# Editing a nanobody against an HxlR family regulator

The target is a bacterial transcriptional regulator of the HxlR family. The site lies on a loop, the helices around it and a neighboring stretch of strand. The binder is a nanobody of 121 residues.

Target sequence: MAPHGKAPKKAKKTAPKAVRKSAPRPGRPVRGSATGRPVMALIDLIGRRWVLRILWELRSGPLTFRALQEACGGISPSVLNARLADLKETGLLEHEEAEGYRMTQLGRELTEQLAPLTGWAERWARQLEKSGKA

Starting nanobody: QVQLVESGGGLVQPGGSLRLSCAASGIDISSWIMGWYRQAPGKQRELVARSAGGKYAEYADSVKGRFTISRDNDKSTVYLQMNSLKPEDTAVYYCNIHYWDSSSGKWDKSWGQGTQVTVSS

A model of the two together, with the target as the first chain:
Amino acid sequence: MAPHGKAPKKAKKTAPKAVRKSAPRPGRPVRGSATGRPVMALIDLIGRRWVLRILWELRSGPLTFRALQEACGGISPSVLNARLADLKETGLLEHEEAEGYRMTQLGRELTEQLAPLTGWAERWARQLEKSGKA
Amino acid sequence: QVQLVESGGGLVQPGGSLRLSCAASGIDISSWIMGWYRQAPGKQRELVARSAGGKYAEYADSVKGRFTISRDNDKSTVYLQMNSLKPEDTAVYYCNIHYWDSSSGKWDKSWGQGTQVTVSS
């Protein structure tokens, strides 16, 4: 069964307001790739402001919208809503009525793949400082 | 096996304070969200406070400014400092933890047995 590429439906007759743009996805144009190579679609997604922060805040368990907004400090409700929609659309988060937002298994796998970058970034920062480029 | 044990409840007069403790065993609490819920007779269990990522906390509107959640990861304990207590705060208070169970690939949760808080003159 082919996966559903579910772009959000535009509000038509009864809700005339702005429509959120679809999340970056493989096989469609994204920043850095006209053909939408999977790694470039991922980089486009995680490079959007707040996306990595939201994922990191959810590592410890489910959070409500309000709790995420407080944890992220300074994110507007509209931006948070758009980022959560992007993350749900790409299968990295899900919403449970009683508990709020939480990572799916796929979302947790992504954060595990990203975790080693922290150590690499520490080494990178020390290298820049040592060479005087920091 | 994850176990949570609440303590610190009791009878207190309006305007008083109590500090609840929740001791956890069988799990490293530093990785996970922990929270306090309460249930008054005849009511549904409701969120009181949750520790969100260790730095920020979510509070029910009815307790904001009066209650503070905190934790001591080295002692595997989460706390609820309750100030300016009102009769409406009377309830059984429960601690919980949400955690990822990697063997099942699912989120799971555990609850304590509860500690009674009664605010009455």
């Amino acid at each position: 069964m082919a996966p559903h590429g579910k772009a959000p439906k535009k509000a038509k007759k009864t809700a005339p307001k702005a429509v959120r743009k679809s999340a970056p996805r493989p096989g469609r144009p994204v920043r850095g790739s006209a053909t939408g190579r999977p790694v470039m679609a991922l980089i486009d997604l995680i490079g959007r402001r707040w996306v990595l922060r939201i994922l990191w805040e959810l590592r410890s368990g489910p959070l409500t919208f309000r709790a995420l907004q407080e944890a992220c400090g300074g994110i507007s409700p509209s931006v948070l809503n758009a980022r959560l929609a992007d993350l749900k659309e790409t299968g990295l988060l899900e919403h449970e009525e009683a508990e709020g937002y939480r990572m799916t298994q796929l979302g947790r796998e992504l954060t595990e793949q990203l975790a080693p970058l922290t150590g690499w970034a520490e080494r990178w920062a020390r290298q820049l400082e040592k060479s005087g480029k920091a | 096996q994850v176990q949570l044990v609440e303590s610190g409840g009791g009878l207190v007069q309006p305007g008083g304070s109590l500090r609840l403790s929740c001791a956890a065993s069988g799990i490293d609490i530093s990785s996970w969200i922990m929270g306090w819920y309460r249930q008054a007779p005849g009511k549904q269990r409701e969120l009181v406070a949750r520790s969100a990522g260790g730095k920020y906390a979510e509070y029910a509107d009815s307790v904001k400014g009066r209650f503070t959640i905190s934790r001591d990861n080295d002692k595997s304990t989460v706390y609820l400092q309750m100030n300016s207590l009102k009769p409406e705060d009377t309830a059984v208070y429960y601690c919980n933890i949400h955690y990822w169970d990697s063997s099942s690939g699912k989120w799971d949760k555990s609850w304590g047995q509860g500690t009674q808080v009664t605010v009455s003159s």

Nothing here has been assayed: all structures and effects on binding are a model's predictions. Residues are numbered sequentially along each chain, without an antibody numbering scheme. Each trial edits the parent sequence, meaning the best design so far, and is judged against it. Edited residues always belong to the binder, whose three recognition loops are called CDR1, CDR2 and CDR3.

## Trial 1: Ala52Leu + His98Leu

Ala52 in CDR2 grazes target Leu63, while His98 in CDR3 rests against target Pro62 and Glu99. With leucine at both positions, the binder may well be far less avid, by prediction, and the parent sequence stays.

The model cannot place this variant reliably, so its contacts are unknown. Leucine may crowd position 52, or make a poor neighbor for the charged target Glu99.

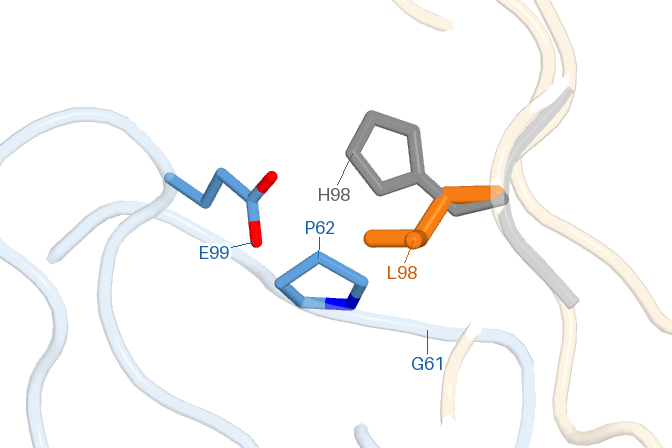
His98Leu overlaid on the parent's pose, with the old side chain gray, the new one orange, and target Gly61, Pro62 and Glu99 blue. Throughout, dashed lines are the polar contacts of just the one model drawn; the discussion ignores those that don't recur across predictions.

## Trial 2: Ser31Tyr + Tyr59Phe

The backbone of Ser31 in CDR1 hydrogen-bonds to target Ser60, and Tyr59 in CDR2 brushes target Arg66. Relative to the parent sequence, the pair seems to strongly disfavor complex formation in the model, and is dropped.

No dependable binding arrangement emerges. A backbone bond needs no particular side chain, so the old contacts do not readily explain the loss.

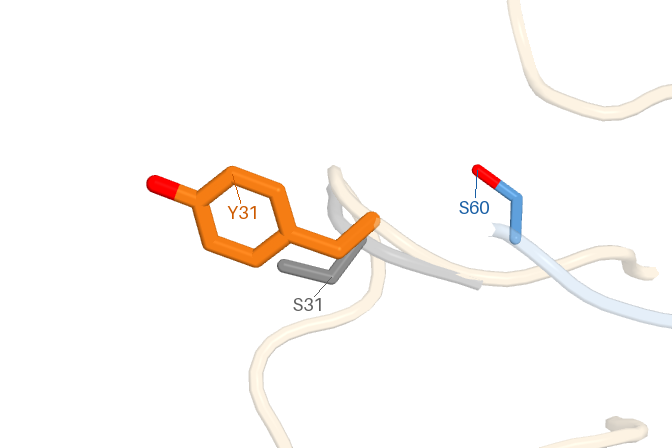
Ser31Tyr overlaid on the parent's pose, beside target Ser60.

## Trial 3: Arg50Leu + Trp107Phe

Arg50 in CDR2 hydrogen-bonds to the backbone of target Pro62. Trp107 in CDR3 lies against target Ser60, Gly61, Arg102 and Arg108 and bonds to the backbone of target Met103. Applied to this binder, the edits are predicted to be highly detrimental to binding, and are discarded.

The variant's placement is uncertain. Neither new side chain can donate a hydrogen bond, so either edit could remove an anchor.

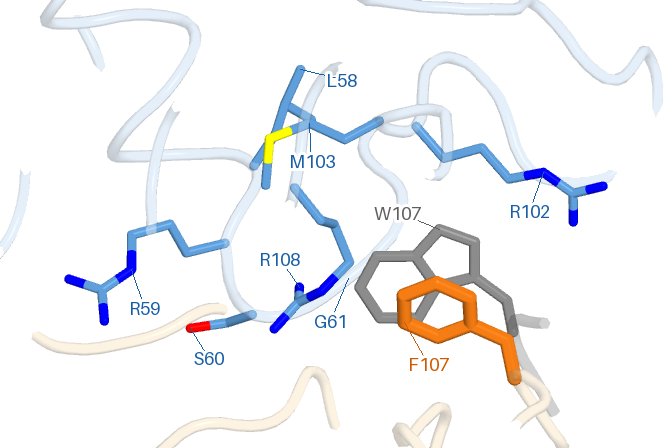
Trp107Phe overlaid on the parent's pose, among target Ser60, Gly61, Arg102, Met103 and Arg108.

## Trial 4: Ile33Thr + Trp107Gln

Ile33 in CDR1 shares a backbone-to-backbone hydrogen bond with target Ser60 and also contacts target Gly61 and Leu63. Trp107 bridges the target's loop and strand. The short version: likely much worse predicted binding, so neither edit stays.

There is no trustworthy complex to inspect. Glutamine can donate a hydrogen bond but lacks tryptophan's broad face, which may matter here.

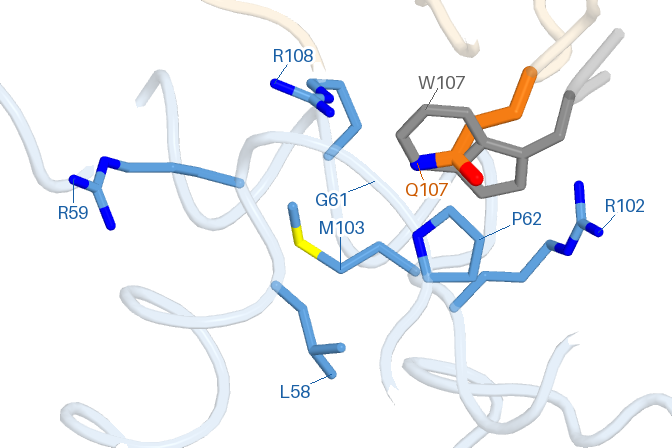
Trp107Gln near target Gly61, Arg102, Met103 and Arg108.

## Trial 5: Arg50Trp + Ala52Leu

Arg50 bonds to the target backbone at Pro62, and Ala52 just reaches target Leu63. These edits, compared with the parent sequence, are predicted to reduce affinity sharply, and are set aside.

The model finds no convincing fit. Losing arginine's bond or adding bulk beside the target loop could each be responsible.

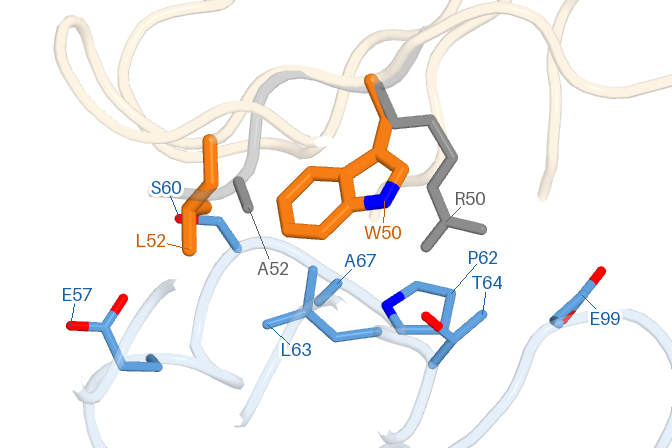
Arg50Trp + Ala52Leu overlaid on the parent's pose, near target Ser60, Pro62 and Leu63.

## Trial 6: Tyr56Glu + Gly105Glu

Tyr56 in CDR2 leans on the target helix at Glu70 and Ala71, while Gly105 in CDR3 skims target Gln105. The pair leaves the nanobody a much weaker binder in the prediction, and the parent sequence stands.

The new contacts cannot be assigned. Trading an aromatic ring for a negative charge near target Glu70 plausibly costs packing and adds repulsion.

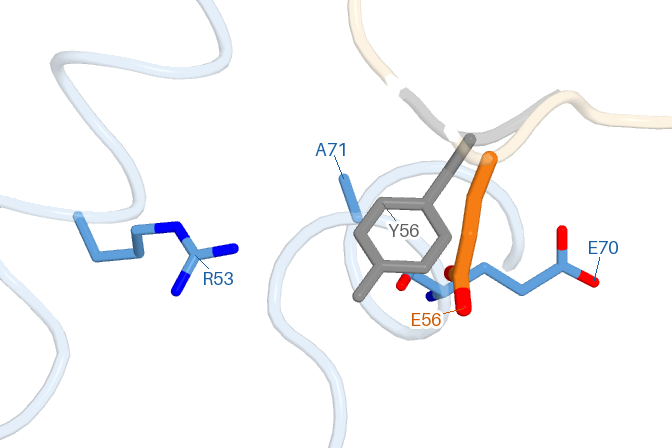
Tyr56Glu overlaid on the parent's pose, with target Arg53, Glu70 and Ala71.

## Trial 7: His98Trp + Trp107Asp

His98 contacts target Pro62 and Glu99, and Trp107 bonds to the target backbone at Met103. With these edits, the binder may well hold the target far less avidly, the model suggests, so both are dropped.

The modelled complex is unreliable. Aspartate might seem suited to the nearby target arginines, but it offers neither a ring nor a hydrogen-bond donor. Tryptophan may also be too large for position 98.

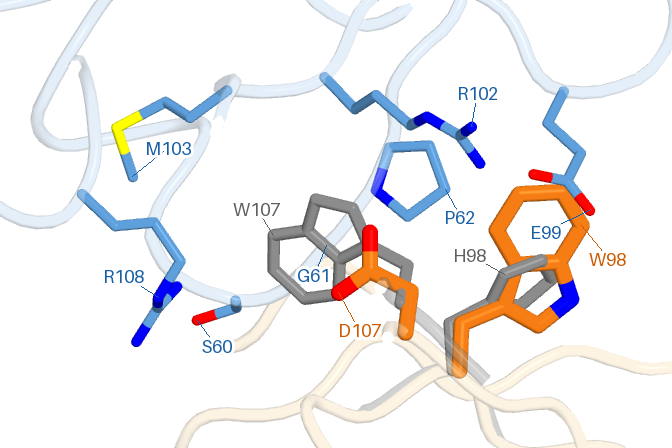
His98Trp + Trp107Asp overlaid on the parent's pose, with target Pro62, Glu99, Arg102 and Arg108.

## Trial 8: Ser31Lys + His98Asn

Ser31 bonds through its backbone to target Ser60, and His98 sits against target Pro62 and Glu99. Relative to the parent sequence, the pair seems to favor complex formation in the model. Both edits are carried forward.

Lys31 keeps the backbone bond. Asn98 still rests on target Pro62 and adds a hydrogen bond to target Glu99. A compact amide may suit that carboxylate, although its effect cannot be separated from that of Lys31.

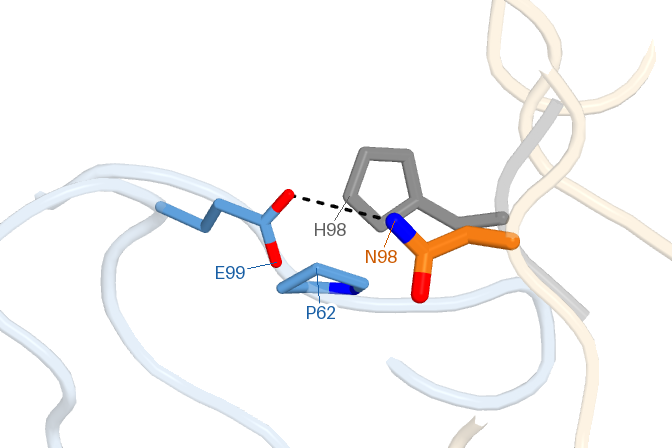
His98Asn beside target Pro62 and Glu99.

## Trial 9: Tyr56Asp + Gly105Trp

Tyr56 now lies along target Ala67 and Glu70, hydrogen-bonding to the latter, and Gly105 lightly touches target Gln105. Applied to this binder, the edits are predicted to be detrimental to binding, and are not kept.

No placement is dependable. As with glutamate earlier, an acid at position 56 may be repelled by target Glu70, though replacing the flexible Gly105 could also hurt.

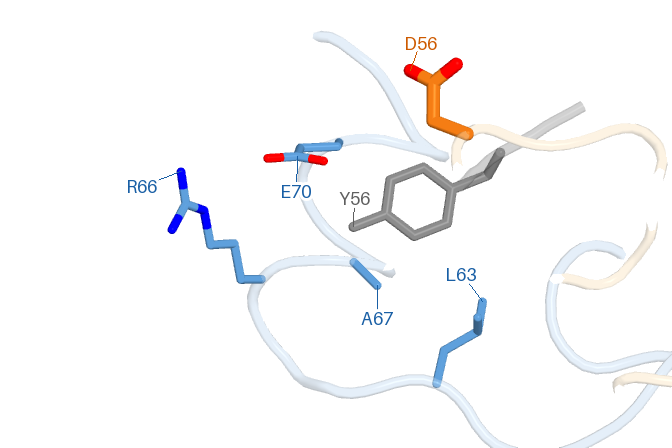
Tyr56Asp near target Leu63, Arg66, Ala67 and Glu70.

## Trial 10: Trp32Ser + Trp107Gln

Trp32 in CDR1 presses against target Ser60 and Arg108, both of which binder Trp107 also contacts. In short, much worse binding is expected, and the parent sequence is unchanged.

The model cannot settle on a complex. Smaller polar side chains probably fail to cover the surface that the rings occupied.

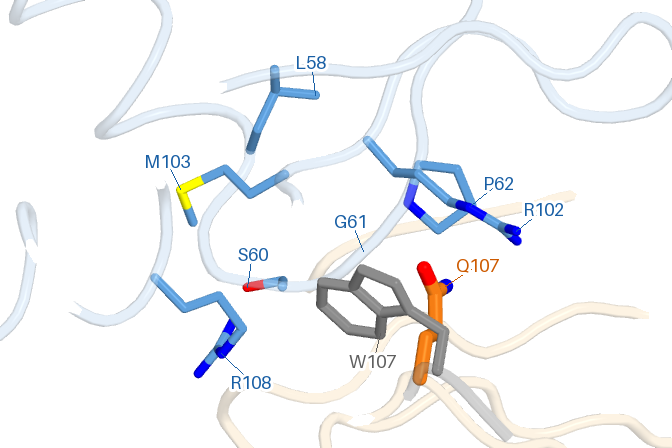
Trp107Gln overlaid on the parent's pose, among target Ser60, Arg102, Met103 and Arg108.

## Trial 11: Arg50Lys + Gly105Lys

Arg50 donates its hydrogen bond to target Pro62, while Gly105 sits at the fringe by target Gln105. The pair, compared with the parent sequence, is predicted to reduce affinity greatly, and is discarded.

The resulting geometry is uncertain. Lysine keeps arginine's charge without its reach or flat bonding group, so charge alone may be insufficient. The loss could equally come from position 105.

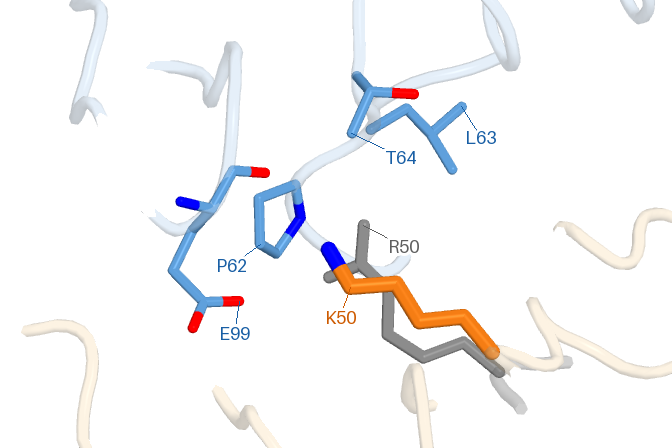
Arg50Lys near target Pro62, Leu63, Thr64 and Glu99.

## Trial 12: Ile33Ala + Ala57Thr

Ile33 covers the target loop from Ser60 to Leu63 and pairs backbones with target Ser60. Ala57 in CDR2 has no lasting target contact. The edits leave the nanobody a stronger predicted binder, and both join the parent sequence.

Ala33 keeps the backbone bond but gives up packing, and Thr57 makes no steady contact either. Target Ser60 now bonds to the backbone of binder Gly53 in place of binder Lys31, and binder Tyr56 gains contact with target Leu63 and Ala71. A smaller residue 33 may let CDR2 settle closer, though Thr57 could contribute indirectly.

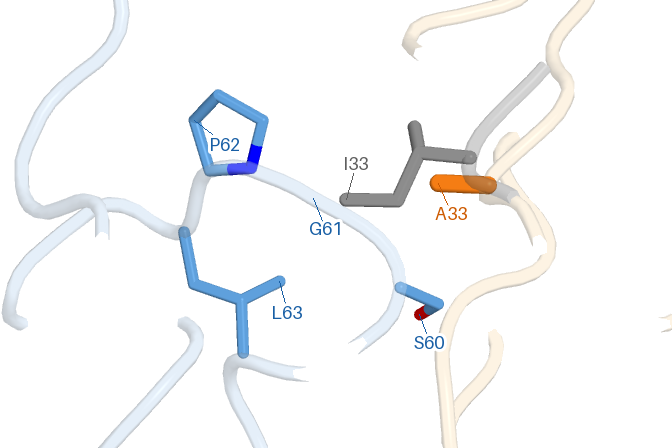
Ile33Ala against target Ser60, Gly61, Pro62 and Leu63.

## Trial 13: Ala52Ser + Glu58Asp

In CDR2, Ala52 grazes target Ser60 and Leu63, and Glu58 brushes target Ala67. With these edits, the modelled binder may well be far less avid, so neither is retained.

Ser52 skims only target Ser60, and Asp58 stays near target Ala67. Binder Lys31 regains its bond to target Ser60, binder Tyr56 bonds to the backbone of target Ala67, and framework Asp61 forms a salt bridge with target Arg66. These gains do not explain the result, and they show that added contacts need not improve a prediction.

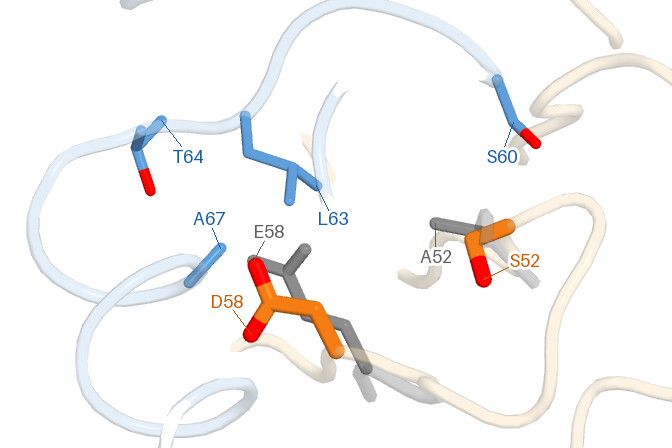
Ala52Ser + Glu58Asp with target Ser60, Leu63, Thr64 and Ala67.

## Trial 14: Ala33Thr + Gly54Trp

Ala33 pairs backbones with target Ser60, and Gly54 in CDR2 just reaches target Arg59. Relative to the parent sequence, the edits seem to strongly disfavor the computed complex, and are dropped.

Thr33 adds a hydrogen bond to the backbone of target Ser60, while Trp54 only skims target Arg59 and Ser60. Binder Gly53 loses its bond to that serine and binder Lys31 regains one. This reverses the exchange in trial 12, suggesting that bulk pushes CDR2 away.

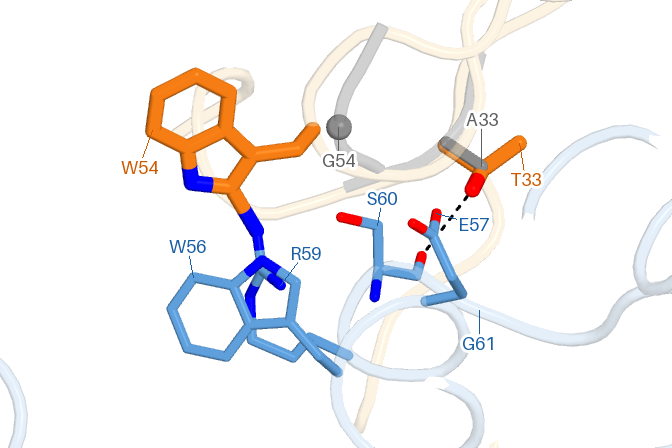
Ala33Thr + Gly54Trp near target Arg59, Ser60 and Gly61.

## Trial 15: Ala52Thr + Gly53Ala

Ala52 lightly touches target Ser60 and Leu63, and its CDR2 neighbor Gly53 bonds through its backbone to target Ser60. Applied to this binder, the pair is predicted to be beneficial for binding, and is carried forward.

Thr52 and Ala53 keep those same contacts, which leaves the gain unexplained. Branched threonine and the replacement of glycine both restrict backbone motion, so they might steady CDR2.

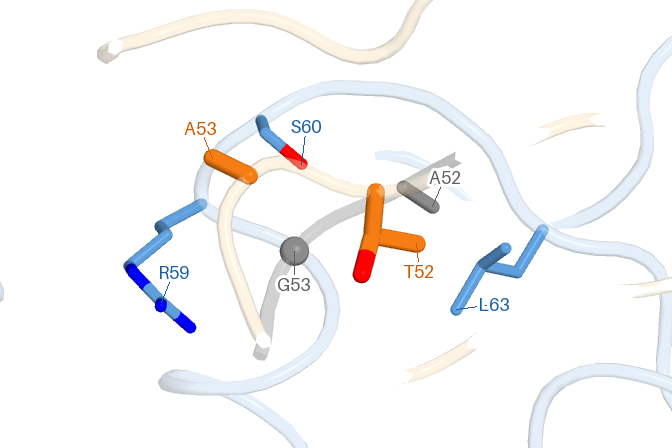
Ala52Thr + Gly53Ala beside target Arg59, Ser60 and Leu63.

## Trial 16: Arg50Val + Glu58Asp

Arg50 still bonds to the backbone of target Pro62, and Glu58 grazes target Ala67. The short version: likely far worse binding by prediction, so the parent sequence stays.

Val50 has no stable contact with the target, and Asp58 puts negative charge near target Glu70. Both could hurt, since each earlier variant that replaces Arg50 or carries Asp58 also fares poorly.

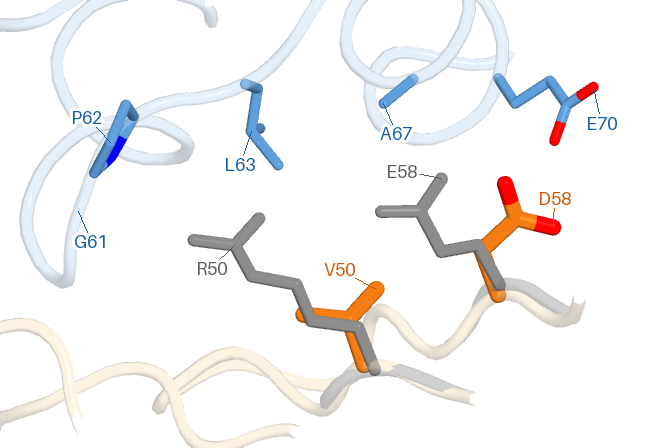
Arg50Val + Glu58Asp with target Pro62, Ala67 and Glu70.

## Trial 17: Tyr56Pro + Trp107Glu

Tyr56 spans target Leu63, Ala67, Glu70 and Ala71, bonding to the glutamate. Trp107 retains its packing and its bond to target Met103. The pair, compared with the parent sequence, is predicted to reduce affinity severely, and is set aside.

No reliable arrangement is found. The edits probably strip aromatic packing from separate parts of the site, and proline may also distort CDR2.

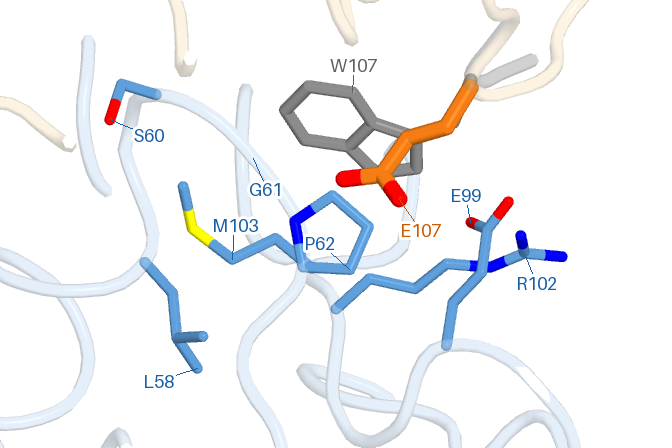
Trp107Glu overlaid on the parent's pose, near target Ser60, Gly61, Arg102 and Met103.

## Trial 18: Asn98Phe + Trp100Thr

In CDR3, Asn98 rests on target Pro62, and Trp100 lies against target Gln105 and Arg108. The edits leave the nanobody a weaker predicted binder, and are not kept.

Phe98 contacts target Pro62 and Glu99. Thr100 keeps only target Arg108, and binder Trp32 loses its packing against that arginine. Thinner coverage of this helix may be the cause, or a nonpolar ring beside target Glu99.

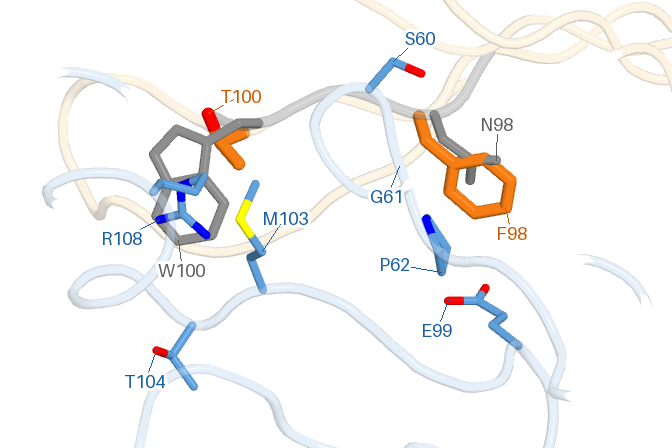
Asn98Phe + Trp100Thr with target Pro62, Glu99 and Arg108.

## The best design: Ser31Lys + Ile33Ala + Ala52Thr + Gly53Ala + Ala57Thr + His98Asn

The best design combines the edits of trials 8, 12 and 15. It is predicted to bind far better than the starting nanobody, with moderate confidence in the modelled interface.

Final sequence: QVQLVESGGGLVQPGGSLRLSCAASGIDISKWAMGWYRQAPGKQRELVARSTAGKYTEYADSVKGRFTISRDNDKSTVYLQMNSLKPEDTAVYYCNINYWDSSSGKWDKSWGQGTQVTVSS

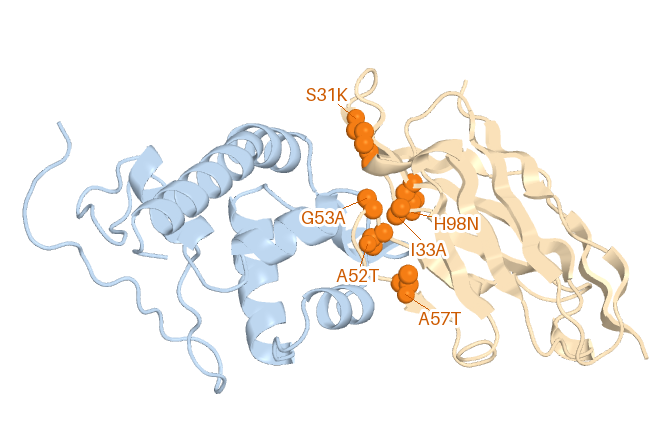
The whole final complex, with the target pale blue, the binder pale orange and the side chains that differ from the start as orange spheres.

## What this target wants from a binder

The predictions favor a close fit to the target loop from Ser60 to Leu63. Alanines at binder positions 33 and 53 bond through their backbones to target Ser60, with threonine alongside at 52, while binder Arg50 reaches the backbone of target Pro62.

Around that center, they favor aromatic side chains on the binder: Tyr56 on the helix bearing target Glu70, Trp32 and Trp100 around target Arg108, and Trp107 between loop and strand, bonded to target Met103. A compact polar residue appears to suit binder position 98, although Asn98's bond to target Glu99 does not persist in the final complex. Binder Lys109 forms a salt bridge with that glutamate.

The predictions disfavor variants that replace binder Arg50, Gly105 or those aromatics, bring acids near target Glu70, or put bulky nonpolar groups at binder positions 52, 54 or 98. Because every trial changes two residues, these preferences are inferences from pairs of edits.